# Designing a minibinder for LptC

The target is LptC, the periplasmic protein of the LPS export ABC transporter, from the Bacteroidota/Chlorobiota group.

Target sequence: MRPHFYVALLFAWLLPAGTGCQRQAPPVSIEDVRAEAQPDQESWDVRFAILNGDRPRVLVEAGYMAQFKRGDSTYVLLTPAGEDTASFVTAYLFDTTGDSTATLTADRLRYYETERRMEARGRVLVVTREGKRLESEHLEWLEVEAEVRTHGFVRITTPTERIQGYDLVADEDLETYDIARITGQVRVDDA

Starting binder: MKKKEFKITANVEEAKTGKVEERELYGYLDDNGWLDLPFSDLNLSSDVYKEIIEEFKEAIKKDQ

The two are predicted to dock like this:
């Protein structure tokens, strides 16, 4: 005999009906494409902070900020305001004691919250507390690893060094690094 | 500008293969005390790079 008594099925039916009131399939339309291009939040003249406890880990000063939220993924775009090419975005990096370790400038920054990763693009310049300079067109900061990386061309300059290469992986102070296809010049003392 | 050639031997990683092997490395010193380092086929860590520079400095001192 079929157990067509809906007592158990009716309880299951009530649950799906209550939960399925408006399960939307992802819409595919011209408005959906435009919505994916639109930020969820915009701000101007911002100071964007990434914290380690109650202390700053990174502080970004930018003329414009846009936040994009897609599901459980969020990223933040930070740029100068308008099209002023003389302007740039500035990021200050700090160590665990709260002291500044480096300053970064770039045309734009993106922070990917889930990955805890910051991407800098365009006229990237890093100046460390010790005065080392790093120049590239692209640089990533990996918050958890406390590392900077690029697959592109990079130039490192100090008073005694003018070196360049590719595929840099370094600490935030540029004290330890790996670099590929290195060329450059080094000043040797008493020359 | 004239450059003076110096040669050292070091264990280095070749960029193309990732293989570490002993190589003869050449550096070129100009009259202003700048040493050119044409290691475009090598991957270097900062530690190995610093050791290479110290070896060149020693070679330069011996030539004086």
């Amino acid at each position: 005999m079929r157990p067509h008594f809906y007592v158990a099925l009716l309880f299951a039916w009530l649950l799906p009906a209550g939960t399925g009131c408006q399960r939307q399939a992802p819409p595919v339309s011209i408005e959906d494409v435009r919505a994916e291009a639109q930020p969820d939040q915009e701000s101007w003249d911002v100071r964007f902070a990434i914290l380690n406890g109650d202390r700053p880990r990174v502080l970004v000063e930018a003329g414009y900020m846009a936040q994009f939220k897609r599901g459980d993924s969020t990223y933040v775009l930070l740029t100068p305001a308008g099209e002023d090419t003389a302007s740039f975005v500035t990021a200050y990096l700090f160590d665990t004691t709260g002291d500044s370790t480096a300053t970064l400038t770039a045309d734009r920054l993106r922070y990917y919250e889930t990955e805890r990763r910051m991407e800098a693009r365009g006229r990237v310049l890093v100046v460390t507390r010790e005065g080392k300079r790093l120049e590239s067109e692209h640089l990533e900061w990996l918050e958890v690893e406390a590392e900077v990386r690029t697959h592109g061309f990079v130039r490192i300059t100090t008073p005694t060094e003018r070196i360049q290469g590719y595929d840099l992986v370094a600490d935030e102070d540029l004290e330890t690094y790996d670099i590929a296809r290195i060329t450059g010049q080094v000043r040797v003392d008493d020359a | 500008m004239k450059k003076k050639e110096f040669k050292i031997t070091a264990n280095v990683e070749e960029a193309k293969t990732g293989k570490v092997e002993e190589r003869e490395l050449y550096g070129y010193l100009d009259d202003n005390g700048w040493l050119d380092l044409p290691f475009s086929d090598l991957n270097l860590s900062s530690d190995v790079y610093k050791e290479i520079i110290e070896e060149f400095k020693e070679a330069i001192k011996k030539d004086q």

All structures and binding outcomes here are computed predictions, and none should be taken as a measurement.

1. The binder's Leu42 sits in a loop, where its backbone hydrogen-bonds to that of the target's Arg181. May I ask whether L42H is bad news for predicted binding? No, it is neither good nor bad, and the starting design remains the incumbent. Histidine makes the same bond. Every residue has a backbone, which probably explains why a contact of this kind tolerates a new side chain.

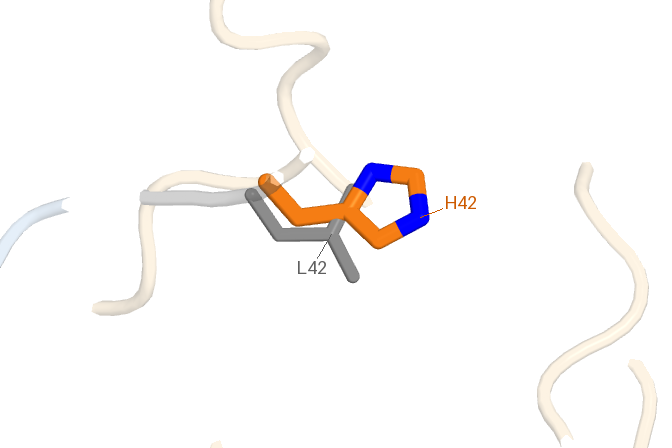
L42H in close-up, with the old side chain gray and the new one orange; target residues, blue in these views, are too distant to appear here. Dashes in these pictures mark polar contacts in a single prediction; the discussion ignores those that don't recur across predictions.

2. In the binder's third strand, Leu35 pairs its backbone with the target's Val186 and rests against Val188. Relative to the incumbent, would L35Y be expected to raise or lower binding? Lower it, most likely, and by a lot. Tyrosine keeps both contacts, so they do not explain the drop. Perhaps a rigid ring tipped with a hydroxyl fits poorly in the space leucine fills.

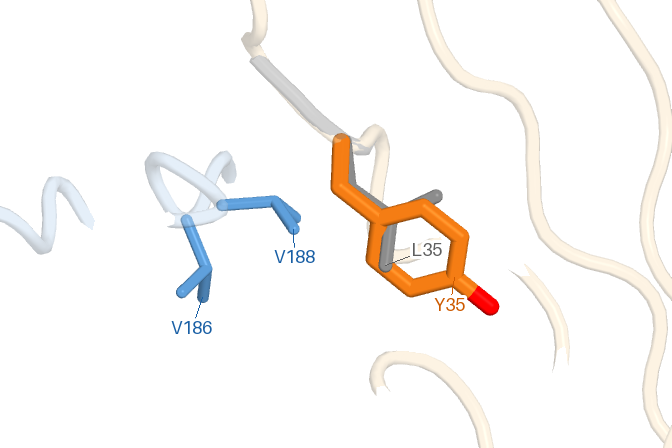
L35Y beside the target's Val186 and Val188.

3. Asn32, in a binder loop, makes a backbone hydrogen bond to the target's Arg187. Would N32E make the binder better? Probably not; predicted binding looks unchanged. Glutamate preserves the bond, but although it brings a negative charge near an arginine, no salt bridge appears. Opposite charges in the same neighborhood do not necessarily pair.

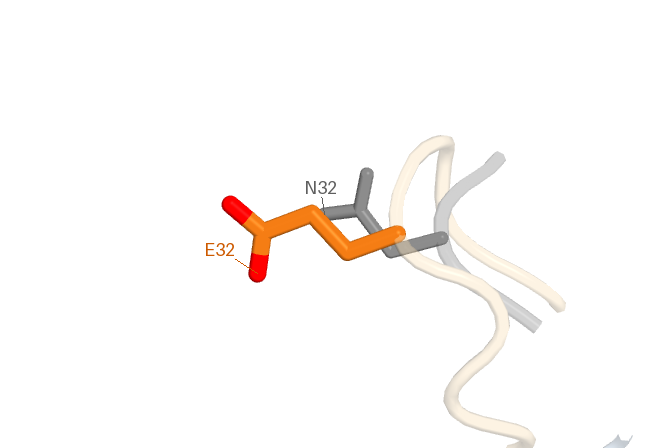
N32E, with no target residue near enough to draw.

4. Tyr49, on the binder's helix, hydrogen-bonds to the target's Glu161 and lies against it, Ile163, Ile182 and Val186. Is Y49F bad news for predicted binding? No, it is good news, and this design becomes the incumbent. Phenylalanine lets go of Glu161 but keeps the three hydrophobic partners. Nearby, the binder's Leu42 and Asn43 gain hydrogen bonds to the target backbone at Ile182 and Arg181, while its Asp36 and Phe39 each lose a bond and Leu37 leaves Val186. The hydroxyl may not have repaid the cost of shedding water, though the rearranged strand pairing could also account for the gain.

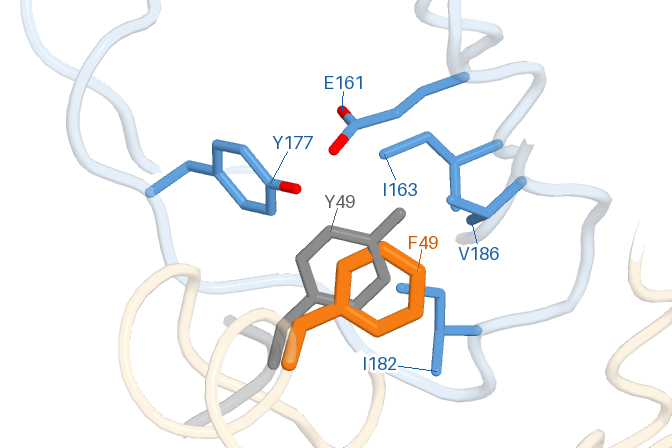
Y49F among the target's Glu161, Ile163, Tyr177, Ile182 and Val186.

5. In the incumbent, the binder's Asn32 only grazes the target's Arg187 and Asp189. Would N32D be expected to raise or lower binding? Neither; it would likely leave binding as it is, so asparagine stays. Aspartate just brushes the target's Arg187 and Ala191. With two acids making no difference, this loop position seems too peripheral for a negative charge to count.

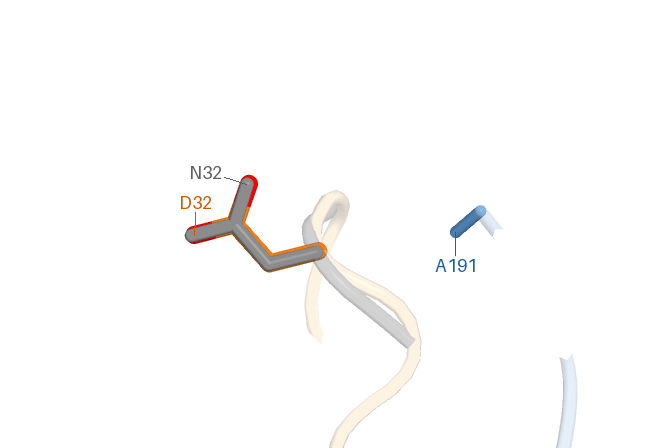
N32D near the target's Ala191.

6. The binder's Leu35 still has its backbone bond to the target's Val186 and its side chain on Val188. Would L35Q improve the binder? Probably not; the prediction is much worse. Glutamine holds the backbone bond but loses Val188, and the bonds that the binder's Leu42 and Asn43 gained in step 4 disappear. A polar amide is presumably a poor replacement for hydrocarbon next to a valine.

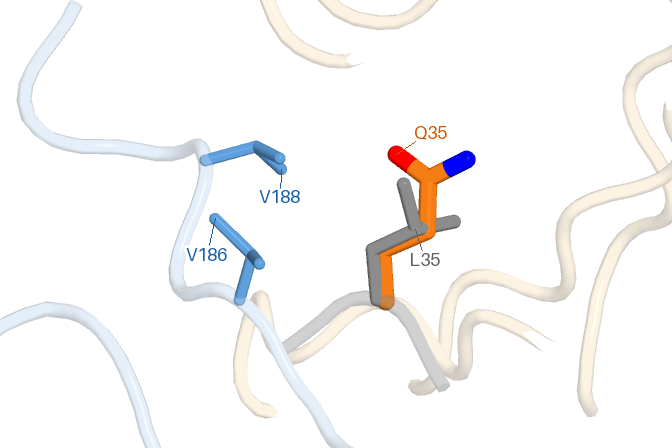
L35Q with the target's Val186 and Val188.

7. Ser40, in a binder loop, now makes only glancing contact with the target's Arg181 and Ile182. Might S40D be bad news for predicted binding? No, it is neither good nor bad, and the incumbent stands. Aspartate forms a backbone hydrogen bond with Ile182, but no salt bridge with Arg181. An extra bond need not be a net gain, since the groups involved give up bonds to water.

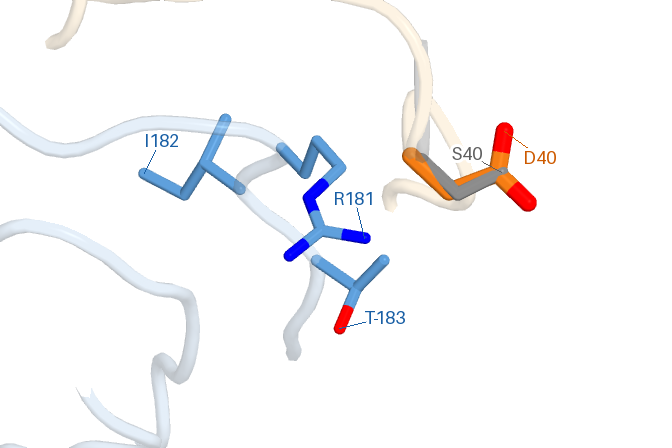
S40D alongside the target's Arg181, Ile182 and Thr183.

8. The binder's Phe49 covers the target's Ile163, Ile182 and Val186. Compared with the incumbent, should we expect F49K to raise or lower binding? Neither; binding would likely be about the same, and phenylalanine is kept. Lysine gives up all three contacts, instead forming a salt bridge with the target's Glu161 and a hydrogen bond to Tyr177. The binder's Leu35 and Leu37 also settle against Val186. The site seems to offer two comparable solutions: cover the hydrophobic patch, or pair a charge with the acid at its rim.

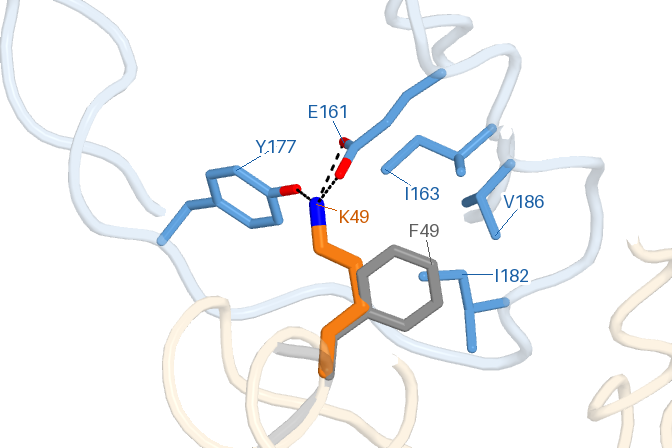
F49K surrounded by the target's Glu161, Ile163, Tyr177, Ile182 and Val186.

9. Would L35G, which removes the binder side chain lying on the target's Val188, make the binder better? Probably not; it is predicted to be worse, though less severely than tyrosine or glutamine. The backbone bond to Val186 survives, and the binder's Leu29 now touches Val188. That stand-in may soften the loss, but glycine leaves a gap and generally makes a strand less stable.

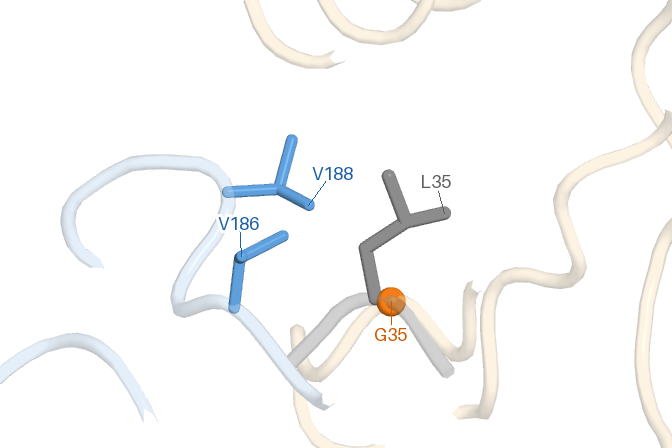
L35G next to the target's Val186 and Val188.

10. Ile53, on the binder's helix, leans on the target's Val186. Is I53V bad news for modelled binding? No, nor is it good news, and isoleucine stays. Valine is one carbon smaller yet still reaches Val186. Either branched hydrophobic side chain appears to be enough for this contact.

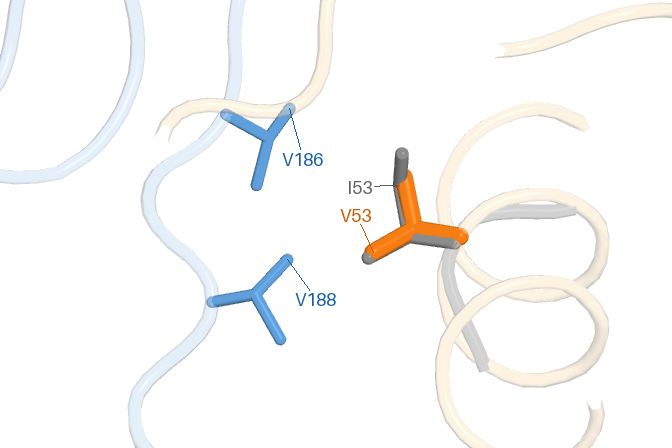
I53V facing the target's Val186 and Val188.

11. Consider L35N, at the binder leucine that pairs with the target's Val186 and contacts Val188. Would it be expected to raise or lower binding? Lower it sharply, most likely. Asparagine retains both contacts, although the binder's Asn43 loses its bond to the target's Arg181. Asparagine is roughly leucine's shape but polar, so touching Val188 is apparently not enough. Taken together, the four replacements suggest a need for both hydrophobic character and the right size.

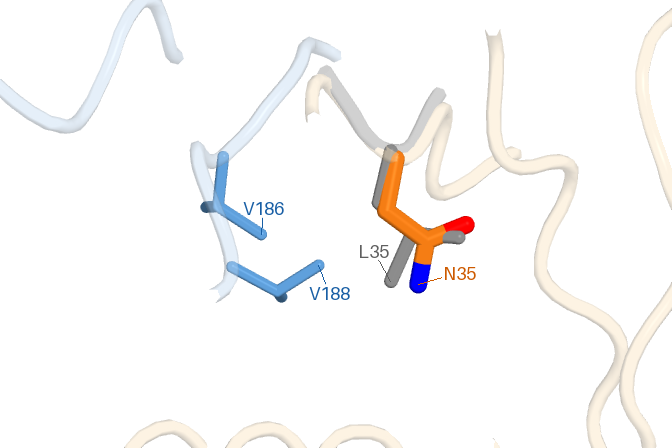
L35N against the target's Val186 and Val188.

12. The binder's Ser40 skims the target's Arg181 and Ile182. Would S40T make the binder better? Probably, yes; predicted binding improves, and this design is the new incumbent, carrying Y49F+S40T. Threonine itself has no stable contact with the target, while the binder's Ala15 comes to rest on the target's Asp178. The added methyl group may steady the loop, but the contacts offer no clear explanation.

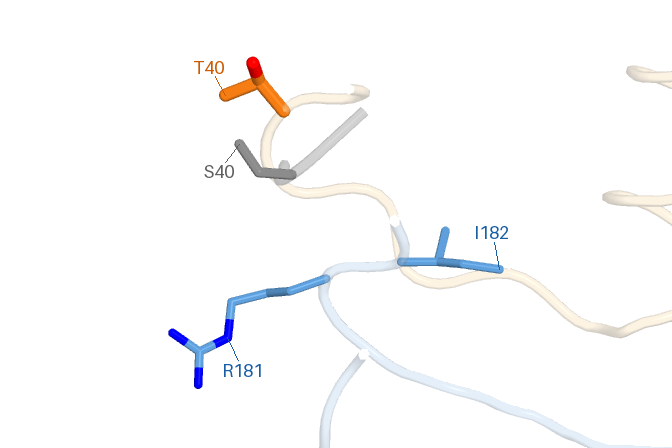
S40T near the target's Arg181 and Ile182.

13. Leu44, in the binder's fourth strand, pairs its backbone with the target's Ile179 and sets its side chain against Ile182. May I ask whether L44G is bad news for predicted binding? Yes, it is, and leucine stays. The backbone bond persists, but the Ile182 contact goes, as does that between the binder's Ala15 and the target's Asp178. Glycine probably both uncovers a hydrophobic surface and loosens the strand.

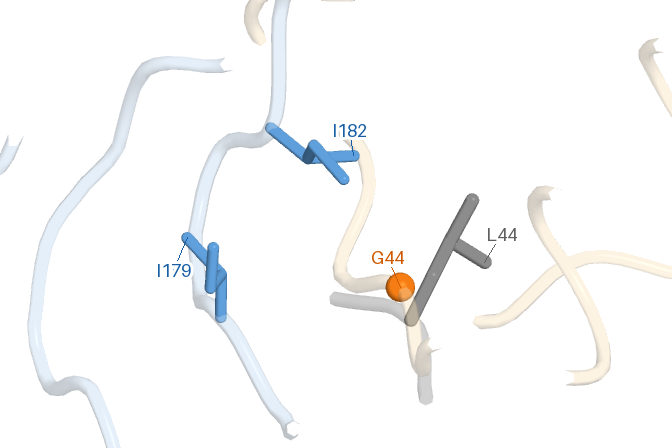
L44G with the target's Ile179 and Ile182.

14. Asn11, in the binder's first strand, has no lasting contact with the target. Would N11D be expected to raise or lower binding? Lower it, most likely. Aspartate makes no lasting contact either, and the binder's Ala15 parts from the target's Asp178. The new charge might disturb the binder's own sheet or repel acidic target residues, but the contacts do not establish a cause.

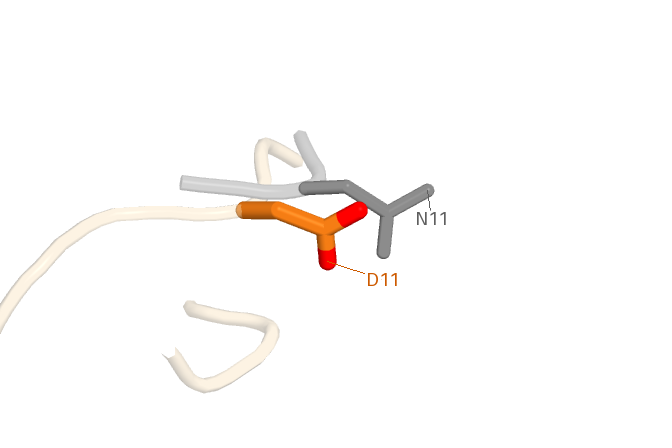
N11D, with no target residue within drawing range.

15. On the binder's helix, Ser46 nestles against the target's Thr176 and Tyr177, hydrogen-bonding to the Tyr177 backbone through both its own backbone and its side chain. Would S46H improve the binder? Probably not; the prediction is far worse. Histidine keeps the backbone pairing and makes hydrogen bonds to the target's Glu161 and Tyr177, but loses Thr176 and serine's side-chain bond to the backbone. A small hydroxyl likely fits this close approach in a way that a ring cannot, even with new partners.

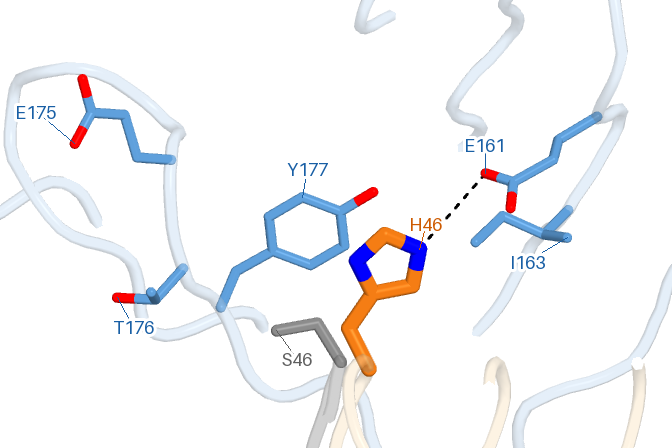
S46H amid the target's Glu161, Ile163, Glu175, Thr176 and Tyr177.

16. Lys2, near the binder's amino terminus, makes no steady contact with the target. Is K2N bad news for predicted binding? No, it is neither good nor bad, so the incumbent is retained. Asparagine does not engage the target either, and the positive charge here seems dispensable.

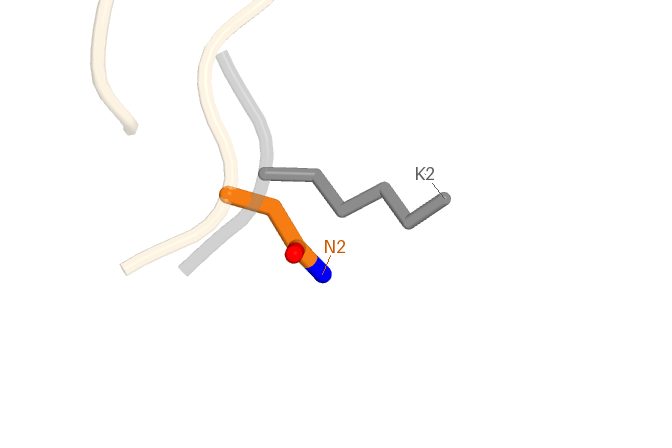
K2N, with no target residue close enough to show.

17. The binder's Met1 likewise has no consistent partner on the target. Would M1Q be expected to raise or lower binding? Neither; it would likely change little, and methionine stays. Glutamine also remains clear of the target. The binder's Ala15 loses the target's Asp178 at no evident cost, which cautions against using that contact alone to explain steps 12 through 14.

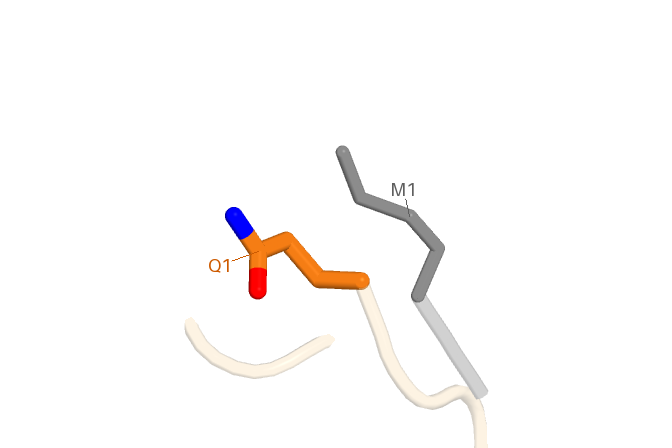
M1Q, with no target residue nearby to draw.

18. The binder's Leu42 now makes backbone hydrogen bonds with the target's Arg181 and Ile182. Would L42M make the binder better? Probably not; predicted binding looks unchanged, and leucine is kept. Methionine preserves both bonds. As with histidine in step 1, this position appears to contribute mainly through its backbone.

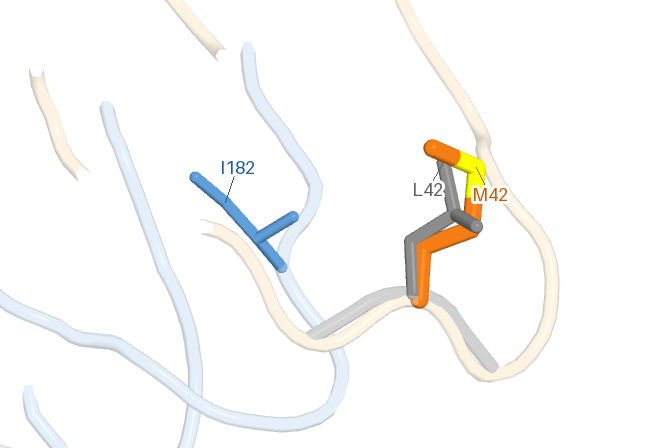
L42M beside the target's Ile182.

The best design overall is the incumbent from step 12, with Y49F+S40T. It is predicted to bind far better than the starting design, and its interface is modelled with confidence.

Final binder: MKKKEFKITANVEEAKTGKVEERELYGYLDDNGWLDLPFTDLNLSSDVFKEIIEEFKEAIKKDQ

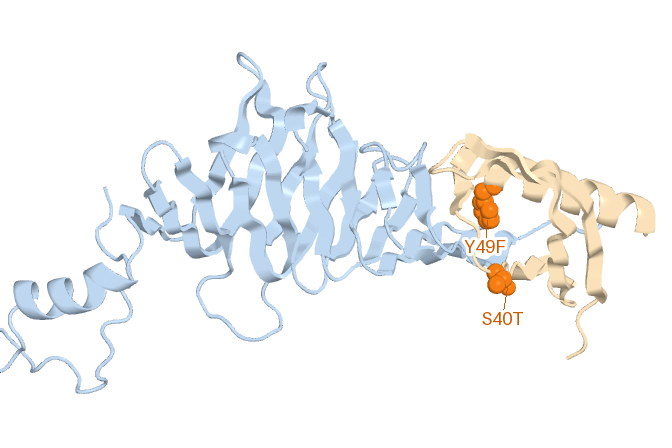
The whole final complex, with the target pale blue, the binder pale orange and the side chains that differ from the start as orange spheres.

So what does this target want from a binder? The predictions favor backbone pairing along the target's Tyr177 to Val188, supplied by binder residues 33, 35, 37, 42, 44 and 46, together with hydrophobic cover for the target's Ile163, Ile182, Val186 and Val188.

On the binder, they favor leucine at 35 and 44 and a small serine at 46. Position 49 does better with phenylalanine than tyrosine, and about equally well with a lysine reaching the target's Glu161. Position 53 accepts isoleucine or valine, and threonine is preferred at 40 despite making no steady contact. The binder's Trp34 lies across the target's Thr160, Arg162 and Gln185 to Arg187, its Lys57 and Ile60 flank Val188, and its Lys16 forms a salt bridge with Asp167, but these residues are untested. Binder positions 1, 2, 32 and 42 tolerate the substitutions tried.

The predictions argue against polar or bulky aromatic residues at 35, glycine at 35 or 44, histidine at 46 and aspartate at 11. They also argue against judging a substitution by its new hydrogen bonds alone, since the fit of the side chain often seems to matter more.